# Reading mutations in a minibinder for an Rrf2 family regulator

The surface this binder covers is formed by several helices and the two ends of the target chain, with hydrophobic side chains lying among charged ones. The target is an Rrf2 family transcriptional regulator from Bacteroidota, possibly one domain of it, and the binder is a helical protein of 65 residues.

Target sequence: MFSKTFGYALRAATHVAIHGKDGKKVGLQELSQSLDIPHHFLGKIMQDLVRHGILDSIKGPSGGFYANNATDGTPVLDILKITDGSLIFSQCALGIKRCNAANPCPLHNDFAVCRDGMLQALSEKTIGMLAAQVESGDAYLAR

Starting binder: DRLEEFMMRAFRMARSGEATREAVEELKKEMRKAAKEEKDPDQRFFMSLFASLFLEDFLLKRLNQ

Here is the predicted structure of the unmutated complex.
Amino acid sequence: MFSKTFGYALRAATHVAIHGKDGKKVGLQELSQSLDIPHHFLGKIMQDLVRHGILDSIKGPSGGFYANNATDGTPVLDILKITDGSLIFSQCALGIKRCNAANPCPLHNDFAVCRDGMLQALSEKTIGMLAAQVESGDAYLAR
Amino acid sequence: DRLEEFMMRAFRMARSGEATREAVEELKKEMRKAAKEEKDPDQRFFMSLFASLFLEDFLLKRLNQ
Repeated sequence: MFSKTFGYALRAATHVAIHGKDGKKVGLQELSQSLDIPHHFLGKIMQDLVRHGILDSIKGPSGGFYANNATDGTPVLDILKITDGSLIFSQCALGIKRCNAANPCPLHNDFAVCRDGMLQALSEKTIGMLAAQVESGDAYLAR
Repeated sequence: DRLEEFMMRAFRMARSGEATREAVEELKKEMRKAAKEEKDPDQRFFMSLFASLFLEDFLLKRLNQ
């Protein structure tokens, strides 16, 4: 369904949106430990999020990652595009790799309609909305 | 995986025209219960978010078109 990279990126961005504001920064080690995400993968993910303007960072011992003015309004779909690119638009939702318009599985056309609805929903939900769900206890970034 | 199973149930519900508010609320409850039991943090995160933010919009928007 969704990649591990997307899951890591979304959870990390949401964590920073909650804890990396009002002058506070979140370090890479803290993120890795809090979210149970392998440190090696997390570093690359956070650099991509900063490069795309979703988060900011400051280097040094008192540095880390923090939310900027764009963070809360960032669509979830934007993170998916960063981590998974255009492949999500062409793949069968069941992961059947040979399913396409030329070689459709029995559900191909139905999944095209479903996929478009899913992508629309992901474009309408933002990191700020996810952060609110986590803060209310309706969603969980970790255990 | 369980997230895929829940998404397929939601998809079939949308196709069949059986996506009533009551049915959506029941599916949300099942997903939240399953999320609490899920050991994989990514699966737990996505299941809880899908139940809380995406499921209702996904099902009810498709029906309102």

All structures and outcomes here are computed, not measured. Each candidate carries mutations in the binder and is compared with the parent, the best design up to that point. The binder faces the target mainly with its first and third helices.

## Met7Ser

What does Met7Ser do in the first helix? The candidate is predicted to bind more weakly and is dropped. Met7 rests against target Met1 and Met118, whereas the serine version cannot be placed reliably on the target. A small polar side chain probably leaves that hydrophobic space unfilled.

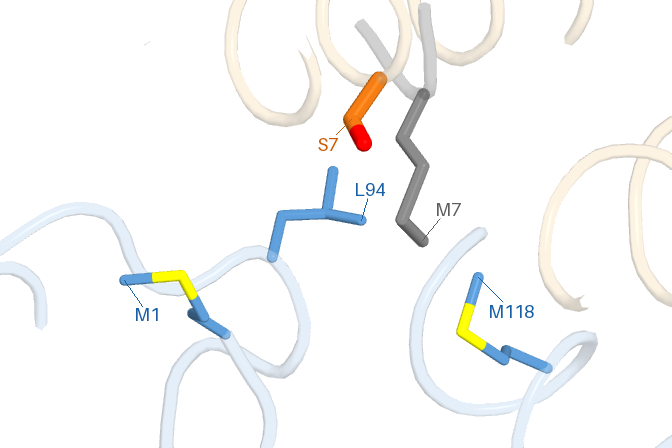
Met7Ser near target Met1, Leu94 and Met118, with the old side chain gray, the new one orange and target residues blue. Dashes in these pictures mark polar contacts in a single prediction; the discussion ignores those that don't recur across predictions.

## Asp42Asn

How does Asp42Asn fare in the third helix? Predicted binding is much stronger, and this becomes the parent. Asp42 touches target Tyr8 and forms a salt bridge with Arg11. Asparagine keeps Tyr8, hydrogen-bonds to Arg11, and adds contact with target Gly7 and a hydrogen bond to the Lys4 backbone. An amide can donate as well as accept hydrogen bonds, which may suit this site better than a charge. Binder Asp1 and Arg44 also gain hydrogen bonds to the target backbone.

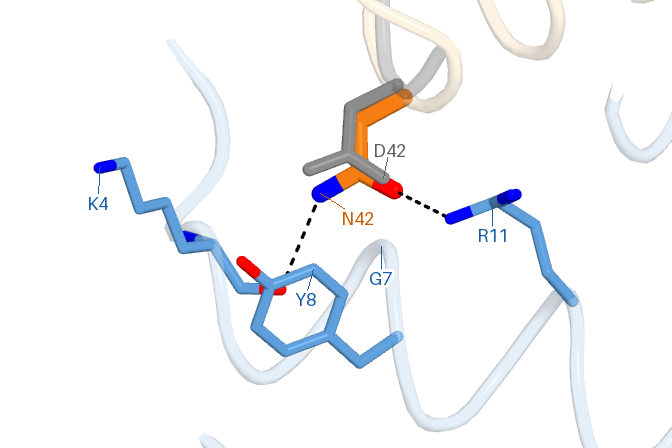
Asp42Asn with target Lys4, Gly7, Tyr8 and Arg11.

## Arg15Ile

What follows from Arg15Ile in the first helix? The candidate scores about level with the parent, which stays. A salt bridge to target Asp110 gives way to packing against Asp110 and Cys114, while a few other first-helix contacts lapse. The gains and losses appear to cancel.

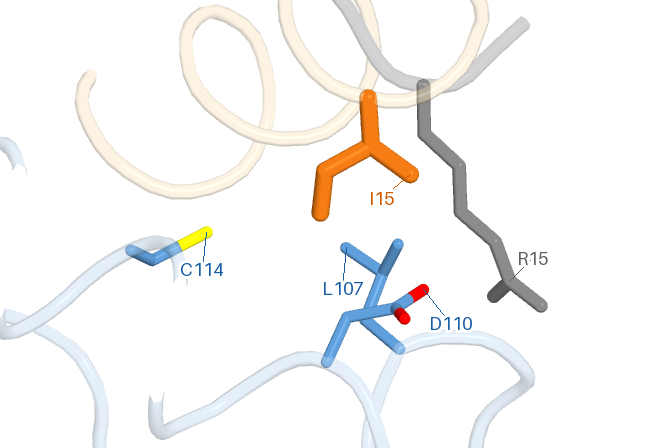
Arg15Ile with target Leu107, Asp110 and Cys114.

## Leu3His

What is the effect of Leu3His, near the binder's N-terminus? It is disfavored by the calculation and set aside. Leucine lies against target Met1 and Phe2, but the more polar histidine only grazes Phe2. Binder Phe50 loses Phe2 as well, suggesting that a hydrophobic cluster loosens.

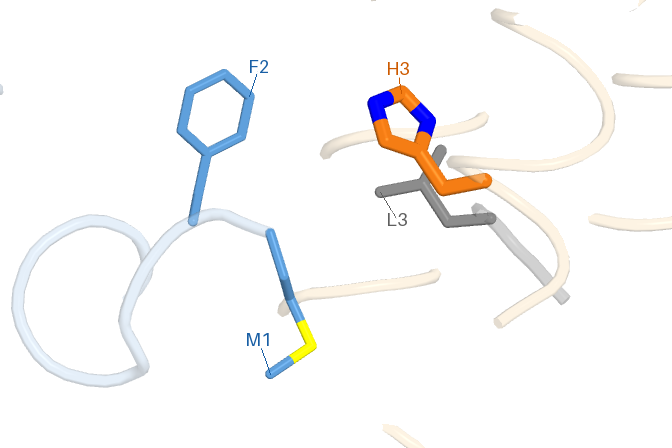
Leu3His beside target Met1 and Phe2.

## Leu53Ile/Lys61Arg

How does Leu53Ile/Lys61Arg compare, with both mutations in the third helix? Predicted binding is essentially unchanged, so neither is kept. Ile53 retains the backbone hydrogen bond to target Lys125 and contact with Gln133, but trades Met129 and Leu130 for packing on Lys125. Arg61 forms a salt bridge with target Glu124, which the parent's lysine hardly reaches, perhaps offsetting that loss.

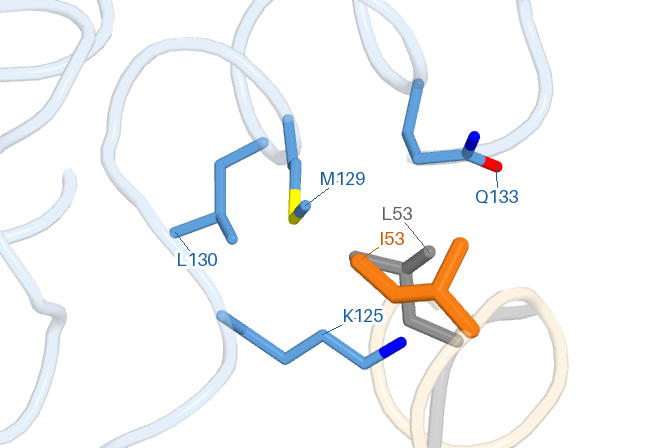
Leu53Ile with target Lys125, Met129, Leu130 and Gln133.

## Glu4Asp/Arg44Lys/Leu49Ile/Phe58Tyr

What comes of the conservative set Glu4Asp/Arg44Lys/Leu49Ile/Phe58Tyr? The modelled interface improves, and all four pass into the new parent. Asp4 hydrogen-bonds to the backbone of target Met1, a residue Glu4 only packed against. Tyr58 keeps target Gly117, adds Met118 and hydrogen-bonds to the Cys114 backbone, presumably through its hydroxyl.

Lys44 stays against target Tyr140 and Arg143 but loses a hydrogen bond, and Ile49 keeps target Leu130 but loses Ala139. The new hydrogen bonds are a plausible source of the gain, though no mutation is isolated.

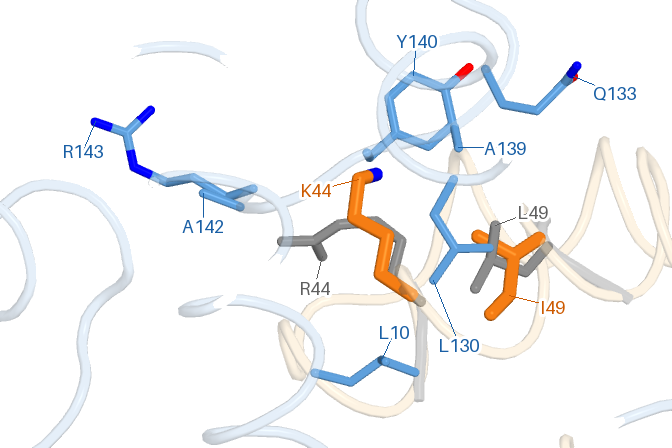
Arg44Lys and Leu49Ile with target residues including Leu130, Ala139, Tyr140 and Arg143.

## Met7Leu/Arg15Tyr

What does Met7Leu/Arg15Tyr do to the first helix? The modelled interface holds steady, and the parent remains. Leu7 keeps target Met1 and exchanges Met118 for Phe2, while Tyr15 replaces the salt bridge to target Asp110 with a hydrogen bond. Given the serine result, position 7 seems to need hydrophobic bulk more than methionine itself.

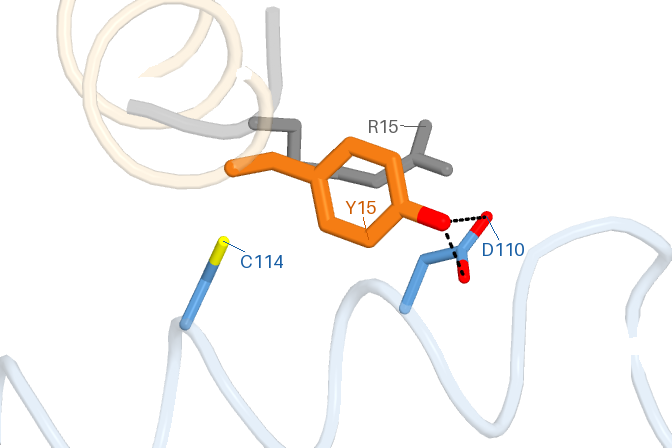
Arg15Tyr with target Asp110 and Cys114.

## Ile49Tyr/Phe54Glu

How does the third helix respond to Ile49Tyr/Phe54Glu? The candidate scores far below the parent and is discarded. In the parent, Ile49 meets target Leu130, and Phe54 lies on target Ala121, Leu122 and Lys125. The mutant has no dependable bound arrangement. Tyrosine may crowd its site, or glutamate may bury a charge, and either could be responsible.

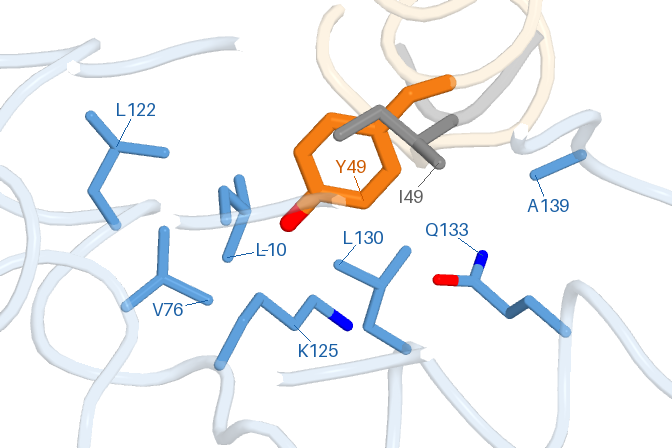
Ile49Tyr with target residues including Leu10, Val76, Leu122 and Leu130.

## Leu3Phe/Arg15Ile

What happens with Leu3Phe/Arg15Ile? This candidate is predicted to bind more tightly and takes over as parent. Phe3 packs against target Met1 and Phe2, where this parent's leucine only brushes Phe2. Ile15 gives up the salt bridge and lies against target Asp110, Phe111 and Cys114. Arg15Ile alone was neutral, which points toward the larger hydrophobic ring at position 3, but that comparison used an earlier parent.

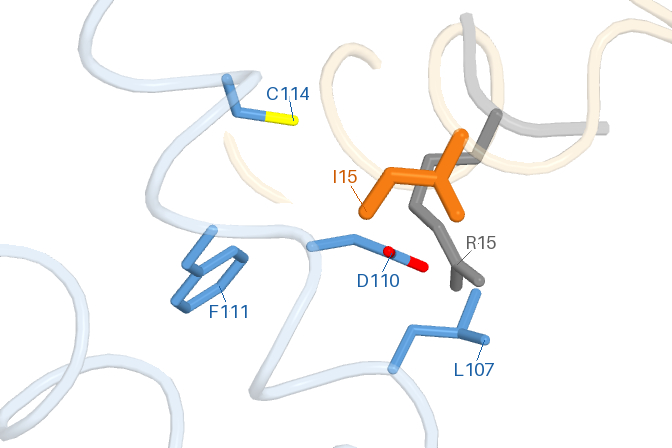
Arg15Ile with target Leu107, Asp110, Phe111 and Cys114.

## Phe3Asp/Arg12Glu/Leu53Val/Tyr58Glu

Where does Phe3Asp/Arg12Glu/Leu53Val/Tyr58Glu land? Predicted binding is much weaker, and the parent stands. Asp3 loses target Met1 and Phe2, and the shorter Val53 loses target Met129. Glu58 forfeits the tyrosine's contacts, touching target Ala121 instead and bringing a negative charge near Glu124. Glu12 newly touches target Leu107. Lost hydrophobic packing and charge repulsion probably both contribute.

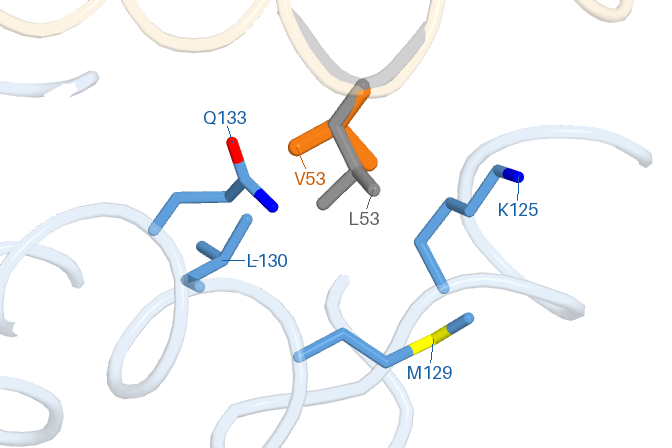
Leu53Val with target Lys125, Met129, Leu130 and Gln133.

## Lys39Trp/Asn42Ser/Phe46Ile/Ile49Tyr

What about Lys39Trp/Asn42Ser/Phe46Ile/Ile49Tyr, spanning a loop and the third helix? The set is strongly disfavored by the calculation and goes no further. No binding position is predicted with confidence. The mutations remove both the Asn42 amide and the Phe46 ring, which covers target Phe2, Phe6 and Gly7. Tyr49 appears in a second such candidate, making it suspect, though it is never tested alone.

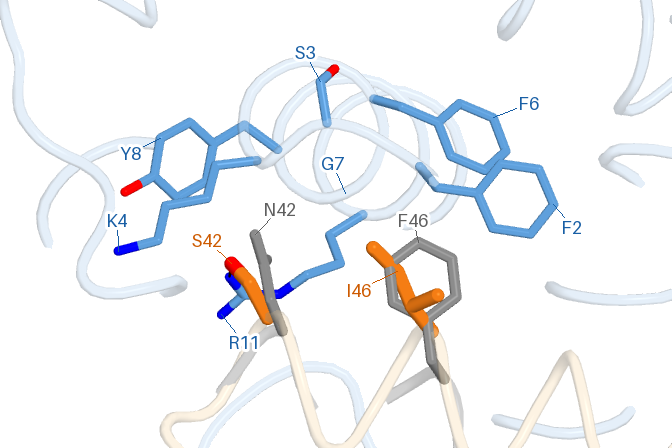
Asn42Ser and Phe46Ile with target residues including Phe2, Lys4, Phe6, Gly7 and Arg11.

## Phe11Met/Arg62Phe

Does Phe11Met/Arg62Phe change the picture? It scores on a par with the parent and is not adopted. Met11 keeps target Cys114 and swaps Met1 and Met118 for Ile96 and Phe111, apparently an even hydrophobic exchange. Arg62 scarcely reaches target Val113, and Phe62 finds no lasting partner.

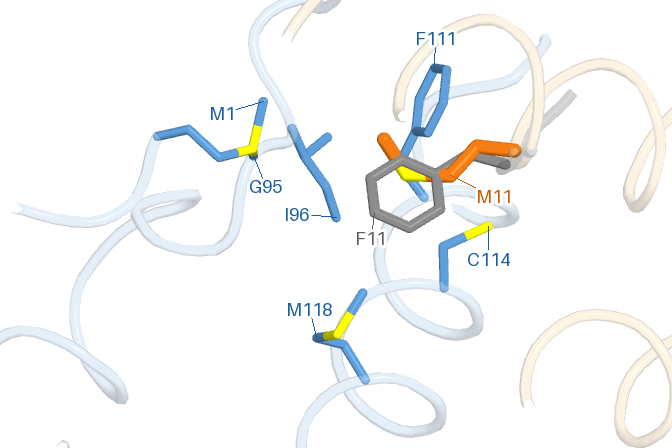
Phe11Met with target residues including Met1, Ile96, Phe111, Cys114 and Met118.

## Lys44His/Lys61Arg

How is Lys44His/Lys61Arg judged? The modelled interface deteriorates, so both lysines stay. His44 keeps target Tyr140 but loses Arg143, and binder Lys36 and Ser48 lose their packing on Tyr140, although binder Glu38 gains a backbone hydrogen bond to Arg143. Arg61 preserves this parent's salt bridge to target Glu124, making the shorter histidine the likelier cause.

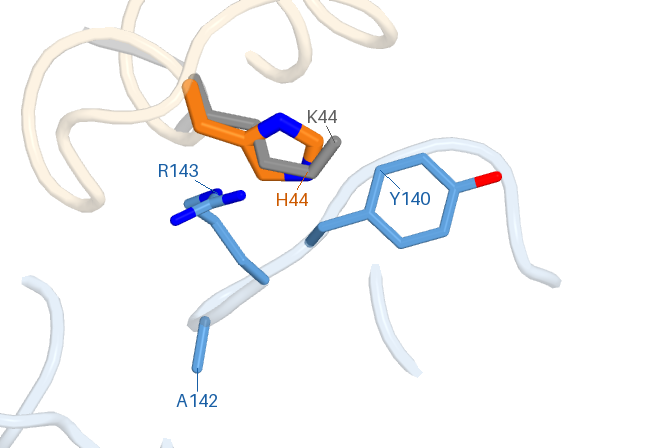
Lys44His with target Tyr140, Ala142 and Arg143.

## Lys39Asp/Arg62Phe

What results from Lys39Asp/Arg62Phe? Predicted binding barely moves, and the parent is retained. Loop residue 39 only skims target Arg143 with either charge, and Phe62 again makes no steady contact. Both positions seem too peripheral to matter much.

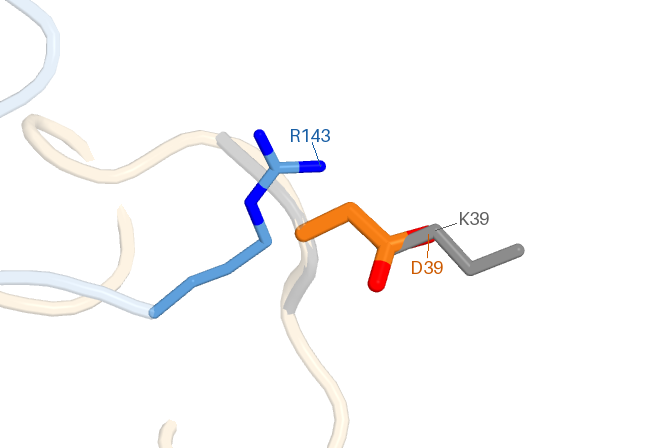
Lys39Asp near target Arg143.

## Arg12Lys/Phe54Trp

How does Arg12Lys/Phe54Trp perform? It scores below the parent and is left behind. Trp54 keeps the phenylalanine's partners and adds target Val76, Leu130 and a hydrogen bond to the Ala121 backbone. However, neighboring binder Leu53 loses its backbone hydrogen bond and packing with target Lys125, while Lys12 merely brushes target Phe111. The larger ring may displace its neighbor, so extra contacts need not mean a better fit.

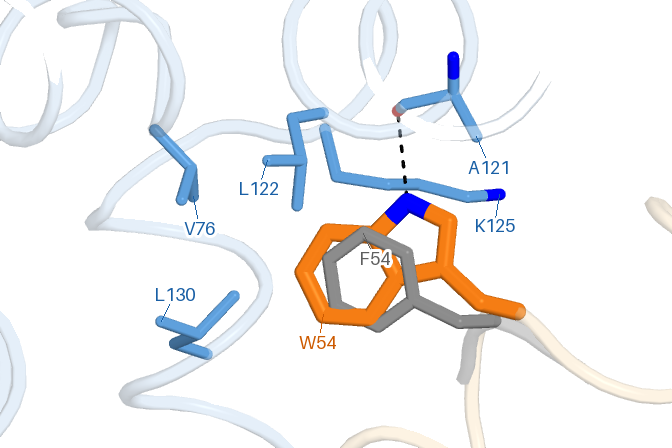
Phe54Trp with target Val76, Ala121, Leu122, Lys125 and Leu130.

## Phe3His

What does the ring swap Phe3His do? The candidate is predicted to bind more weakly, so phenylalanine stays. Histidine loses target Met1 and hardly meets Phe2, as it did when replacing leucine. Aromatic character is apparently not enough, and the site seems to prefer a hydrophobic side chain.

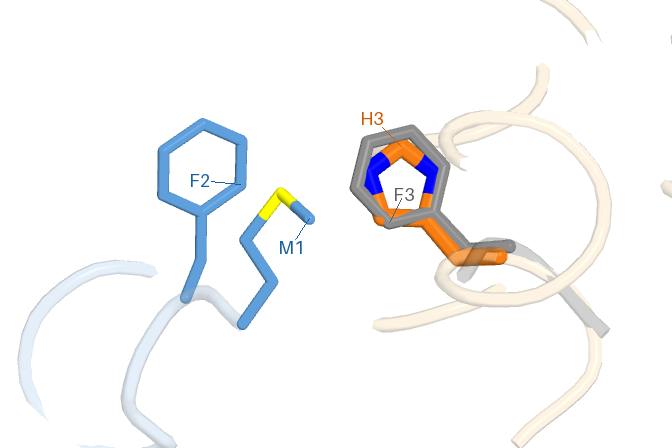
Phe3His beside target Met1 and Phe2.

## Phe11Ser/Lys39Ser/Lys44Tyr/Phe45Leu

What is the outcome of Phe11Ser/Lys39Ser/Lys44Tyr/Phe45Leu? The modelled interface deteriorates sharply, and the set is rejected. Ser11 loses target Met1 and Met118 while picking up Phe111, and Leu45 keeps target Arg11 but loses Leu10 and Leu141. Tyr44 trades target Arg143 for Ala139, and Ser39 has no stable contact. The binder shifts on the target, plausibly because two supporting rings disappear together.

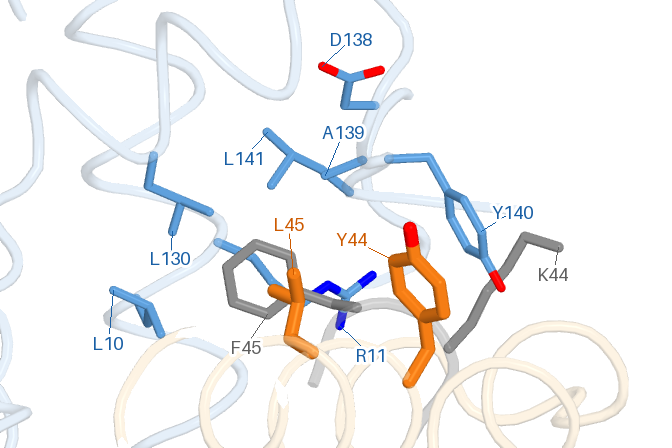
Phe45Leu and Lys44Tyr with target residues including Leu10, Arg11, Ala139, Tyr140 and Leu141.

## Arg12Met/Lys39Glu

How does Arg12Met/Lys39Glu measure up? The calculation shows no clear preference, leaving the parent in place. Met12 reaches target Phe111 where arginine had no regular partner, and Glu39 stays at the fringe of target Arg143. The contacts do not explain why the added packing brings no gain.

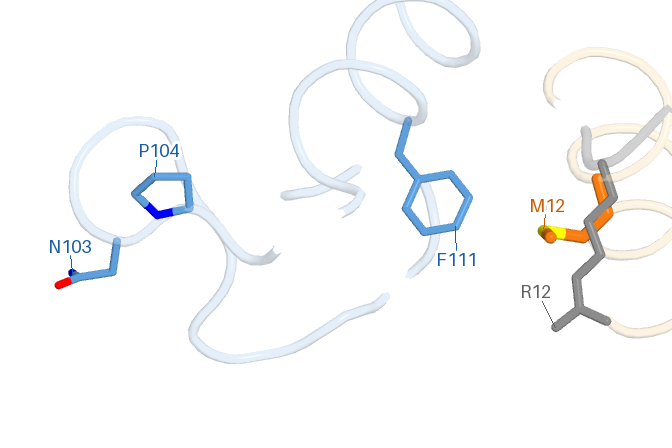
Arg12Met with target Asn103, Pro104 and Phe111.

## Ser52Ala

What does Ser52Ala do in the third helix? Predicted binding is about the same, and serine is kept. A hydrogen bond to target Gln133 becomes simple packing, and binder Leu53 stops packing on target Lys125. The hydroxyl appears dispensable.

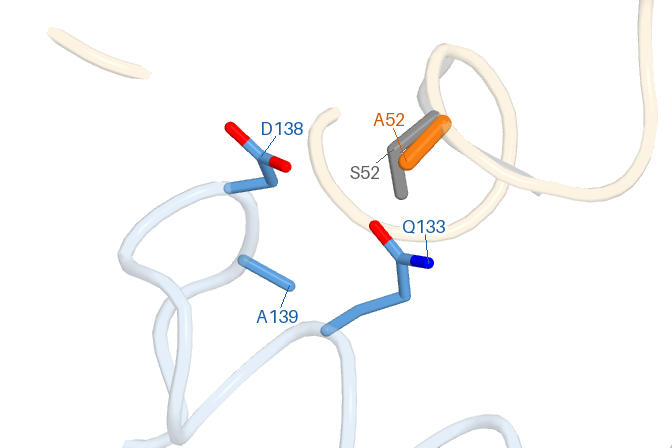
Ser52Ala with target Gln133, Asp138 and Ala139.

## What this target wants from a binder

The best design is the Leu3Phe/Arg15Ile candidate, which also inherits Asp42Asn and Glu4Asp/Arg44Lys/Leu49Ile/Phe58Tyr. It scores far above the start, with a confidently predicted interface.

Final binder: DRFDEFMMRAFRMAISGEATREAVEELKKEMRKAAKEEKDPNQKFFMSIFASLFLEDYLLKRLNQ

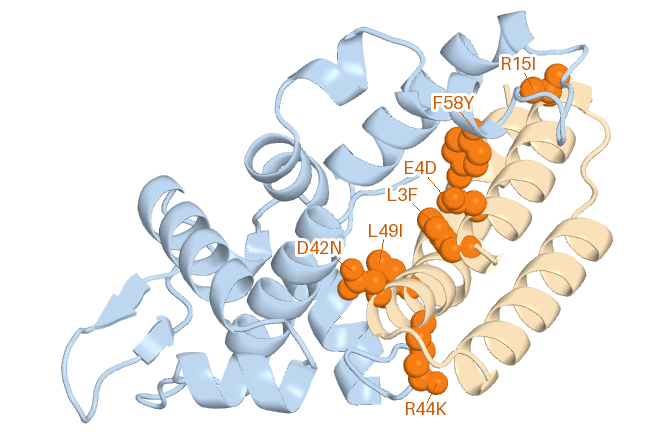
The final complex, with the target pale blue, the binder pale orange and side chains that differ from the start as orange spheres.

In the binder's first helix, the predictions favor hydrophobic side chains at positions 3, 7 and 11, covering target Met1, Phe2, Cys114 and Met118. Position 15 accepts several chemistries, so its salt bridge appears optional.

In the third helix, the clearest preference is asparagine over aspartate at 42, bonding to target Arg11 and the Lys4 backbone. The favored designs keep phenylalanines at 45, 46, 50 and 54 and aliphatic residues at 49 and 53 against the target's hydrophobic surface. The best also has Tyr58 bonding to the target backbone, Lys44 along the target's C-terminal tail, and Asp57 and Lys61 paired with target Lys125 and Glu124. Most of these assignments rest on grouped mutations or modelled contacts alone.

Binder positions 12, 39, 52 and 62 seem to offer room for variation. The predictions disfavor histidine at 3 and serine at 7. Less directly, they argue against acidic residues at 3, 54 or 58, larger rings at 49 or 54, histidine at 44, and shrinking several hydrophobic anchors at once.